# Tuning a minibinder against a STAS domain protein

The target is a STAS domain-containing protein from Gammaproteobacteria, possibly a single domain of it. Its binding site is mostly helical, mixing hydrophobic side chains with polar and charged ones.

Target sequence: MSISSDLNNNALVIHIEEEFNFHCQAEFRQAYEEKIQSDTSGITIDFLRTRYIDSASLGMMLILREYVGKHCQAQENRIELVNCTRDVIEILRVTNFEKLFLLK

Starting 80-residue minibinder: QNYEDLSKKQREFAERVKRKIEERLAERLGEPNYPFLEWFDPENDIPFFQAPPDAPDEEYHKAFNEIYLEALKEEKAKLQ

Predicted complex (target, then binder):
Amino acid sequence: MSISSDLNNNALVIHIEEEFNFHCQAEFRQAYEEKIQSDTSGITIDFLRTRYIDSASLGMMLILREYVGKHCQAQENRIELVNCTRDVIEILRVTNFEKLFLLK
Amino acid sequence: QNYEDLSKKQREFAERVKRKIEERLAERLGEPNYPFLEWFDPENDIPFFQAPPDAPDEEYHKAFNEIYLEALKEEKAKLQ
Repeated sequence: MSISSDLNNNALVIHIEEEFNFHCQAEFRQAYEEKIQSDTSGITIDFLRTRYIDSASLGMMLILREYVGKHCQAQENRIELVNCTRDVIEILRVTNFEKLFLLK
Repeated sequence: QNYEDLSKKQREFAERVKRKIEERLAERLGEPNYPFLEWFDPENDIPFFQAPPDAPDEEYHKAFNEIYLEALKEEKAKLQ
């Protein structure tokens, strides 16, 4: 099992594995779609174990952002990205994803 | 600067990045016309490109991601 999530106190945390790539589509979608409720108020993506992301996985994050904007109290422009490595941060910055997500 | 001006600059930037991706993918993989997706989000100043999620080839995905990040860094540097 590569991607998991926990919903606790209306805050969803999605835990990404070592590679967040094009293979992860179904697991990533399932991790938030099964758990988000209309009163969900915070969304965090945890990259603690993540060493690699690709353009497909960035696209999955954009889809999550759209989903959040339509389905819950969390604000789509306040989704938090935590525990990113230097390499992951560089990719997020060069693609200007820091304008769409909160790098913590 | 107004929304239409930003969109024109974004389109020109996107075209320069797209051209680099197309040329370099052809060079590395030996075939022209590799498809890829373009996303535009009004809160992001630049378009986002991605390999199609259903492309089956690991070699294609690796090449695309390396080429895209290089092209993006190069073209962003020109905006300074």

Every structure and outcome here reflects a computed view of the interface rather than a lab measurement. Each design mutates the baseline, meaning the best binder so far.

## 1. Q50L + F64E

Should Q50L + F64E be avoided? Yes, predicted binding drops. Gln50 in binder strand 2 and Phe64 in helix 2 both rest against target Ser55. Leucine keeps that contact and glutamate makes a hydrogen bond, but binder Phe48, Ala51 and Asn65 each lose an interaction with the serine, possibly outweighing the gain.

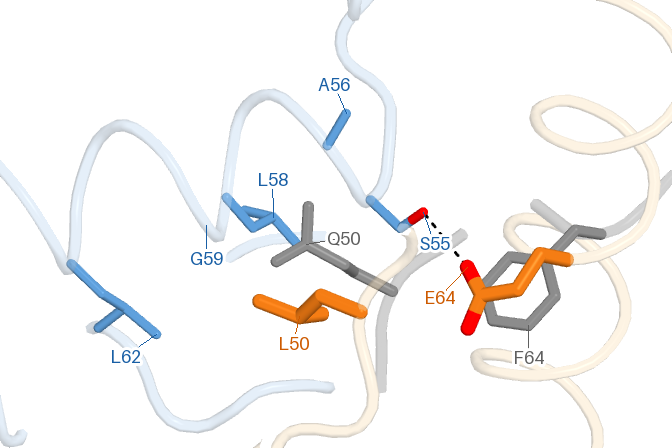
Q50L + F64E, with old side chains in gray, new ones in orange and target residues, including Ser55 and Leu58, in blue. The close-ups each come from a single predicted structure, whose polar contacts are dashed; the description keeps to bonds found in a majority of the models.

## 2. E58K

Which binds more strongly, E58K or the baseline? The baseline, in the prediction. Glu58 in binder helix 2 touches target Phe22 and hydrogen-bonds to His23. Lysine keeps only the Phe22 contact, suggesting that the link to His23 matters.

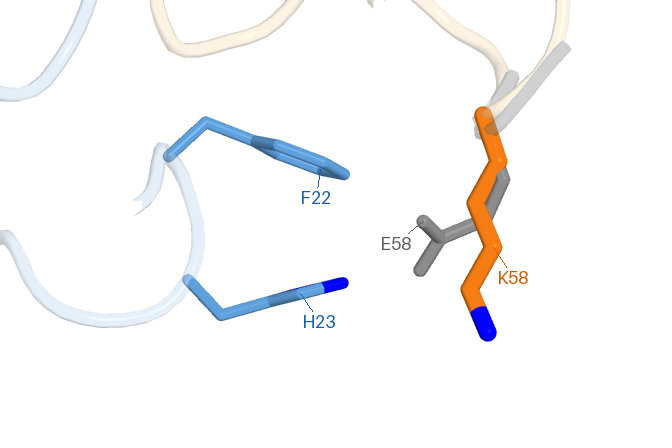
E58K beside target Phe22 and His23.

## 3. F49H + Y68F

Does F49H + Y68F strengthen or weaken the binder's hold on the target? It weakens it, as modelled. Position 49 in binder strand 2 only grazes target Ser55 either way, while Phe68 in helix 2 sits closer to target Ser55 and Thr95 than tyrosine does. Binder Ala51 and Lys76 lose contacts, and neither mutation can be blamed alone.

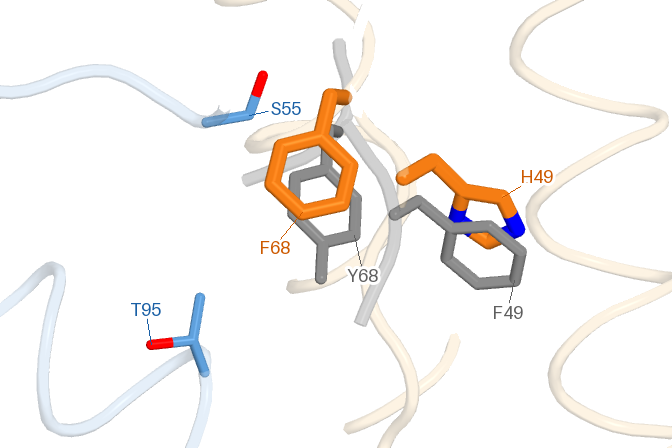
F49H + Y68F with target Ser55 and Thr95.

## 4. A51P + P56K

Does A51P + P56K retain less affinity than the baseline? No, it is predicted to hold more, and becomes the baseline. Both are binder loop positions. Pro51 gives up alanine's backbone hydrogen bond to target Ser55, and Lys56 just brushes target Phe22. Binder Trp39 and Tyr68 gain contacts with target Glu66 and Thr95, respectively. Relocating the rigid proline may reshape the loop helpfully, though neither mutation is tested alone.

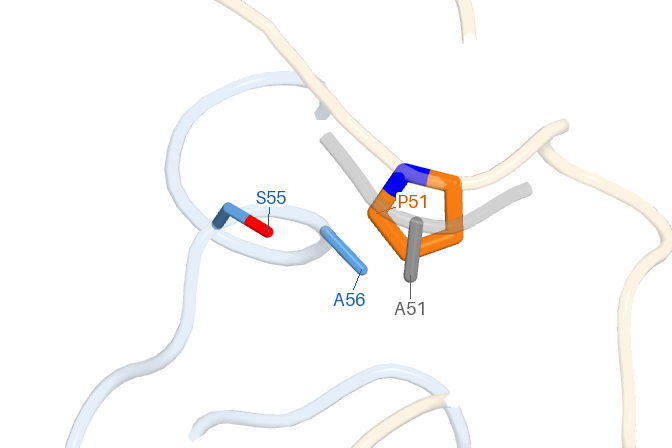
A51P beside target Ser55 and Ala56.

## 5. P53T + Y68L

Is P53T + Y68L one to avoid? No, it boosts predicted binding, and both mutations carry forward. Binder loop position 53 stays marginal to target Gln25, while Leu68 sheds tyrosine's packing against target Ser55 and Thr95. Binder Phe48 now reaches Thr95, and binder Ile46 meets target Lys99 and Leu100, so the pair may let strand 2 settle closer.

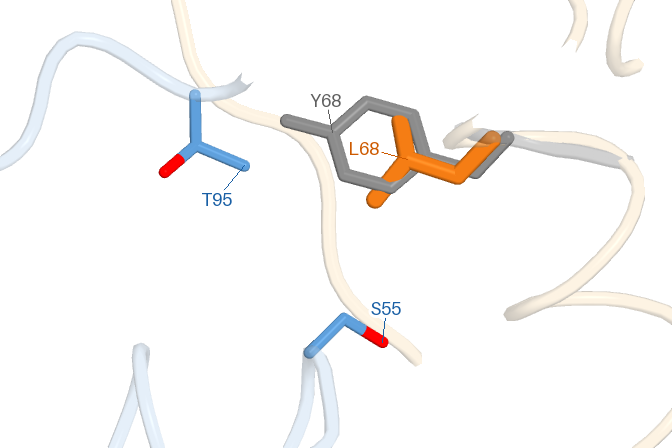
Y68L with target Ser55 and Thr95.

## 6. E58Q

How does E58Q rank against the baseline? The baseline is predicted to bind far more strongly. Glutamine loses glutamate's hold on target Phe22 and His23, and the binder docks differently. The side chains are similar in size, which points to a role for the carboxylate.

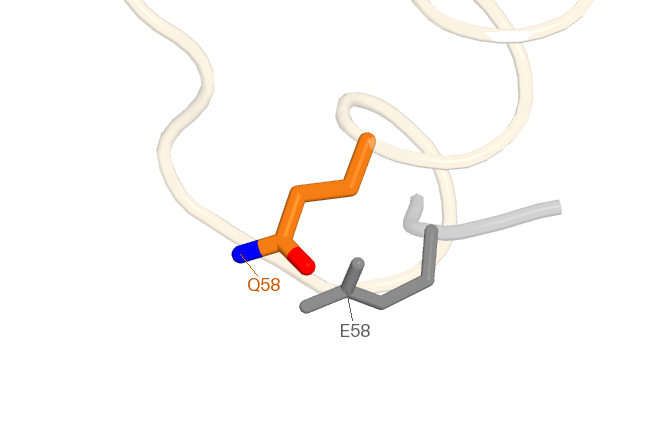
E58Q, with the old binder laid onto the new pose.

## 7. L72P

Does the binder fare better or worse with L72P? Far worse, by prediction. Leu72 in binder helix 2 lies against target Val94 and Thr95, whereas the variant cannot be placed reliably. Proline lacks the backbone NH a helix needs, so it probably distorts the helix besides removing hydrophobic contact.

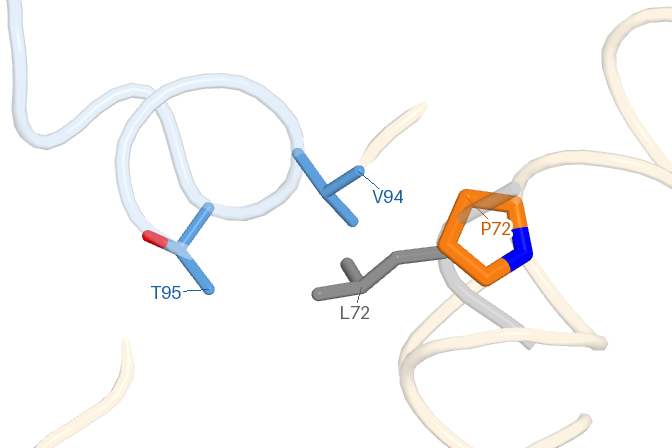
L72P laid onto the earlier pose, with target Val94 and Thr95.

## 8. P51L + L68I

Does P51L + L68I keep less affinity than the baseline? Yes, far less is predicted. In the baseline, binder Pro51 nestles against target Ser55 and Ala56; leucine finds no lasting contact. Binder position 68 still only skims Ser55. A looser loop or a β-branched residue in the helix could be responsible.

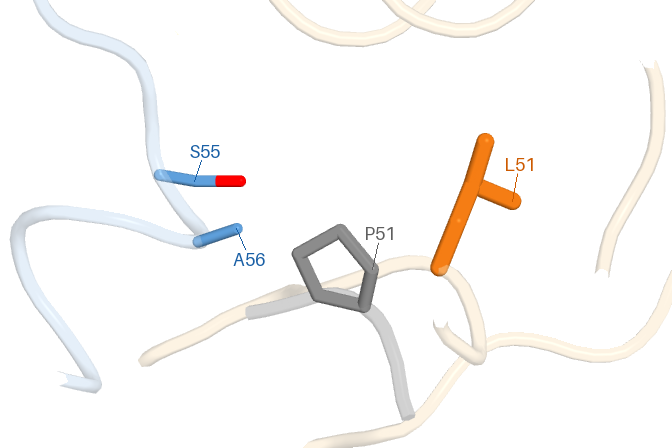
P51L with target Ser55 and Ala56.

## 9. I46L + P51Q

Should I46L + P51Q be avoided? Yes, modelled binding falls sharply. Leu46 in binder strand 2 trades target Lys99 for Phe97. Binder Gln51 leaves target Ser55 and Ala56 to hydrogen-bond with Gln25, and the pose changes. Losing Pro51 is again a suspect, though it is not isolated.

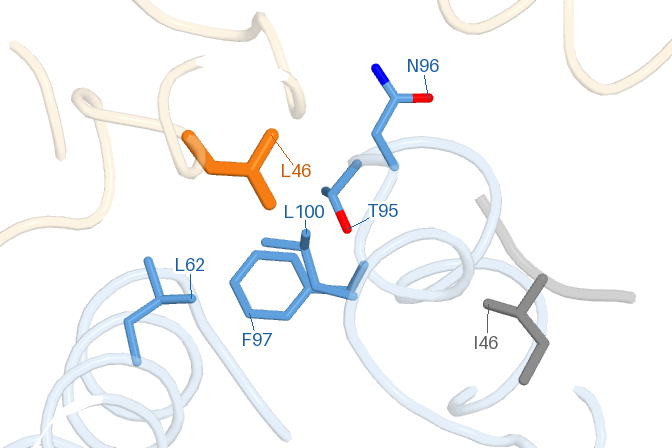
I46L near target Asn96, Phe97 and Leu100, with the old binder laid onto the new pose.

## 10. W39N + K73H

Which binds more tightly, W39N + K73H or the baseline? The prediction favors the baseline. Trp39 in binder strand 1 covers target Leu62, which the small, polar asparagine hardly reaches. His73 in helix 2 preserves lysine's contact with target Val94. Lost hydrophobic cover is a plausible cause, although histidine may contribute.

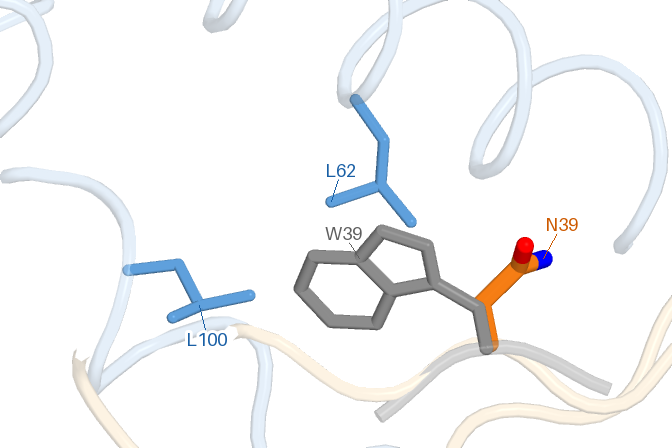
W39N with target Leu62 and Leu100.

## 11. H61L

Does H61L tighten or loosen the binder's grip on the target? Neither; predicted binding is about equal, and the baseline stays. Histidine and leucine both lean on target Phe22 from binder helix 2, suggesting that this contact does not require a ring.

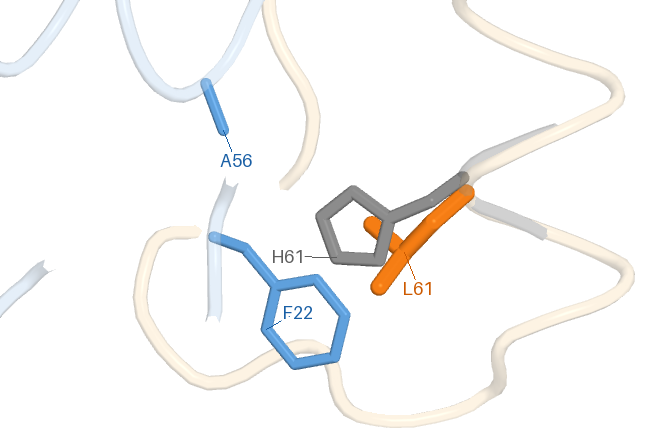
H61L beside target Phe22 and Ala56.

## 12. A55V + L68V

Does A55V + L68V retain less affinity? Yes, computed affinity is lower. Binder loop position 55 grazes target Phe22, and binder position 68 grazes target Ser55, both before and after, so direct contacts explain little. Elsewhere, binder Ile46 loses target Lys99 and Leu100.

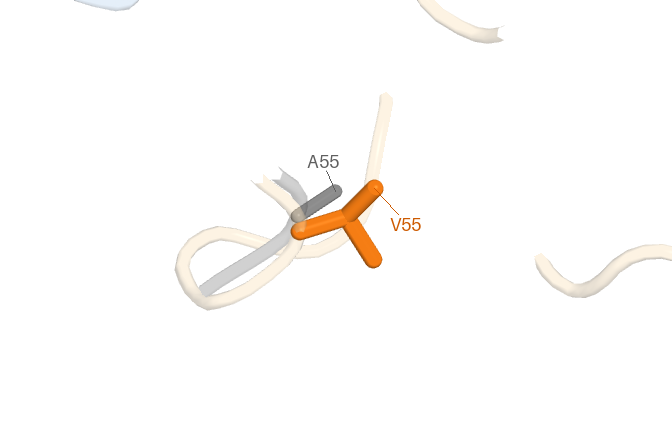
A close-up of A55V.

## 13. E58V

Is E58V best avoided? Yes, predicted binding drops steeply. Valine keeps neither target Phe22 nor His23, and the binder shifts pose. Like lysine and glutamine, it loses the His23 hydrogen bond, which supports the idea that glutamate anchors this end of the helix.

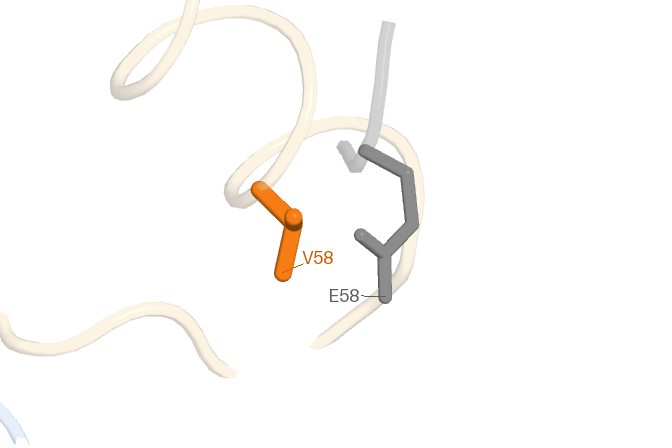
E58V, with the old binder superimposed on the new pose.

## 14. N44Q + N65T

Which ranks higher, N44Q + N65T or the baseline? The baseline is expected to bind more strongly. Gln44, in a binder loop, loosens asparagine's contact with target Leu100. Thr65 in helix 2 keeps the contact with target Asp54 and the hydrogen bonds to Ser55. The cost may be indirect, as binder Phe48 slips off target Ser55 and Leu58.

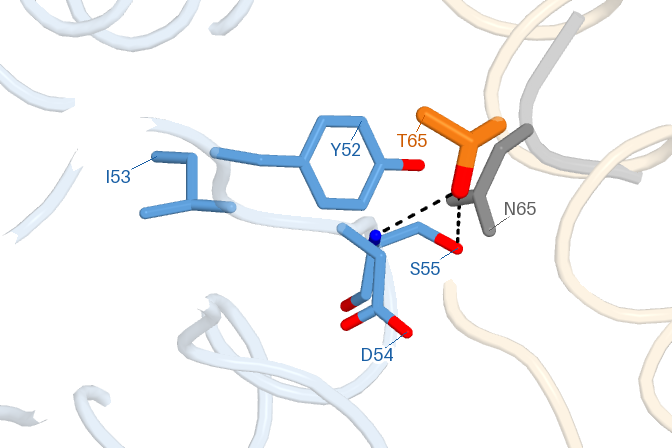
N65T with target Tyr52, Ile53, Asp54 and Ser55.

## 15. F48M

Does F48M leave the binder better or worse off? Worse, in predicted binding. From strand 2, binder Phe48 spans target Ser55, Leu58, Leu62, Thr95 and Phe97. Methionine keeps Leu62 and Phe97 and adds Leu100, but loses the rest. A broad ring seems to fill this patch better than a flexible chain.

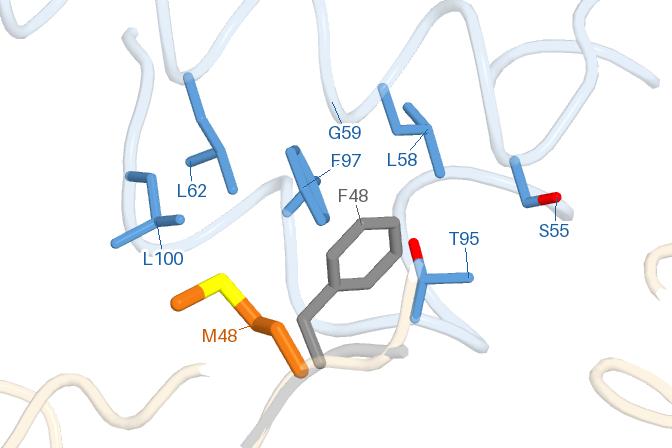
F48M among target residues including Leu58, Leu62 and Phe97.

## 16. I46V

Does I46V hold less affinity than the baseline? No, it is predicted to hold more, and is kept. Binder Val46 retains target Asn96 and Leu100 and exchanges Lys99 for Phe97, while binder Asp45 gains a backbone hydrogen bond to Asn96. Valine keeps the β-branching that suits strands, and its smaller size may improve the fit. Reaching Phe97 is no guarantee, since Leu46 does so in design 9.

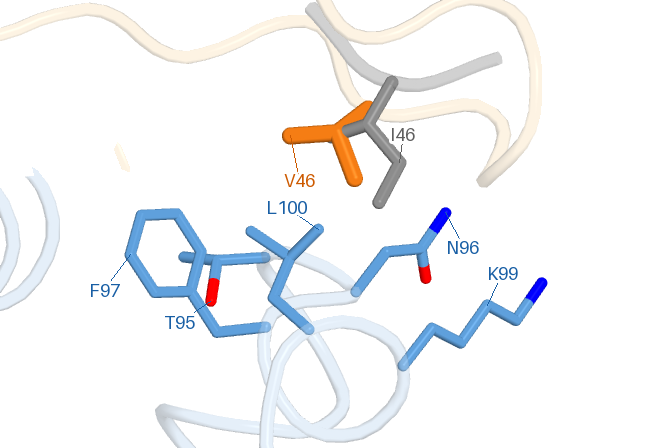
I46V with target Asn96, Phe97, Lys99 and Leu100.

## 17. W39F

Which binds more strongly, W39F or the baseline? Neither; the predictions look equivalent, so binder Trp39 stays. Phenylalanine loses target Leu100 but still covers Leu62, suggesting that a smaller aromatic ring suffices.

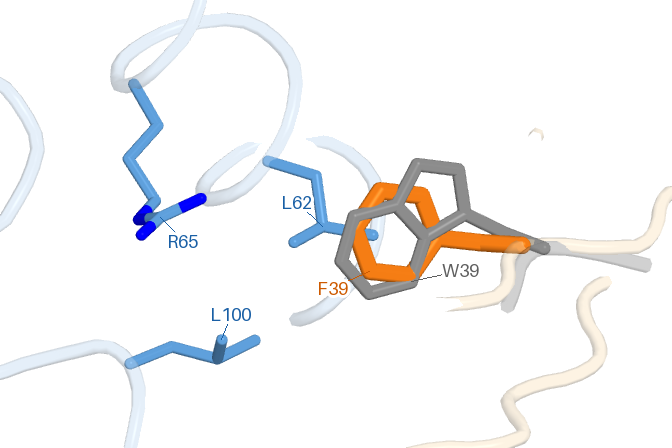
W39F with target Leu62, Arg65 and Leu100.

## What this target wants

The best design combines I46V + A51P + P53T + P56K + Y68L. It is predicted to bind far better than the start, with a confidently modelled interface.

Final sequence: QNYEDLSKKQREFAERVKRKIEERLAERLGEPNYPFLEWFDPENDVPFFQPPTDAKDEEYHKAFNEILLEALKEEKAKLQ

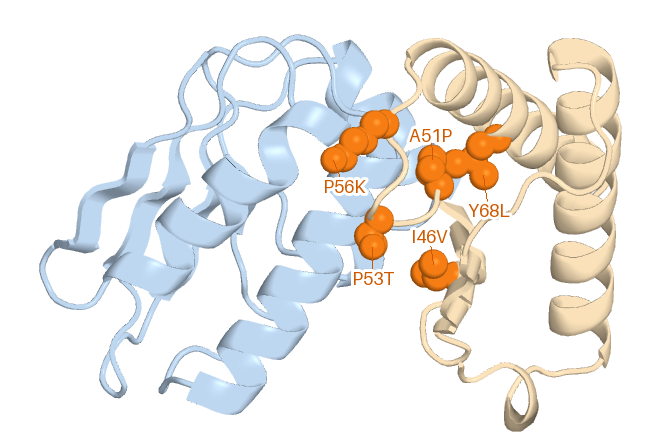
The final complex, with the target pale blue, the binder pale orange and mutated side chains as orange spheres.

The predictions favor hydrophobic strand residues over target Leu58, Leu62, Phe97 and Leu100: phenylalanine at binder position 48, compact valine at 46 and an aromatic ring at 39. In the loop after strand 2, they favor Pro51, Thr53 and Lys56, though each is tested only alongside another mutation.

Along binder helix 2, they favor Glu58 facing target His23, histidine or leucine at 61 against target Phe22, and Leu72 against target Val94 and Thr95. Binder Asn65 hydrogen-bonds to target Ser55, while binder Lys73 and Lys76 make polar contacts around target Glu90 to Asn96.

They argue against replacing binder Glu58, putting proline at 72 or using methionine at 48. Less certainly, because the evidence comes from paired mutations, they also disfavor removing Pro51, a small polar residue at 39, glutamate at 64 and β-branched residues at 68.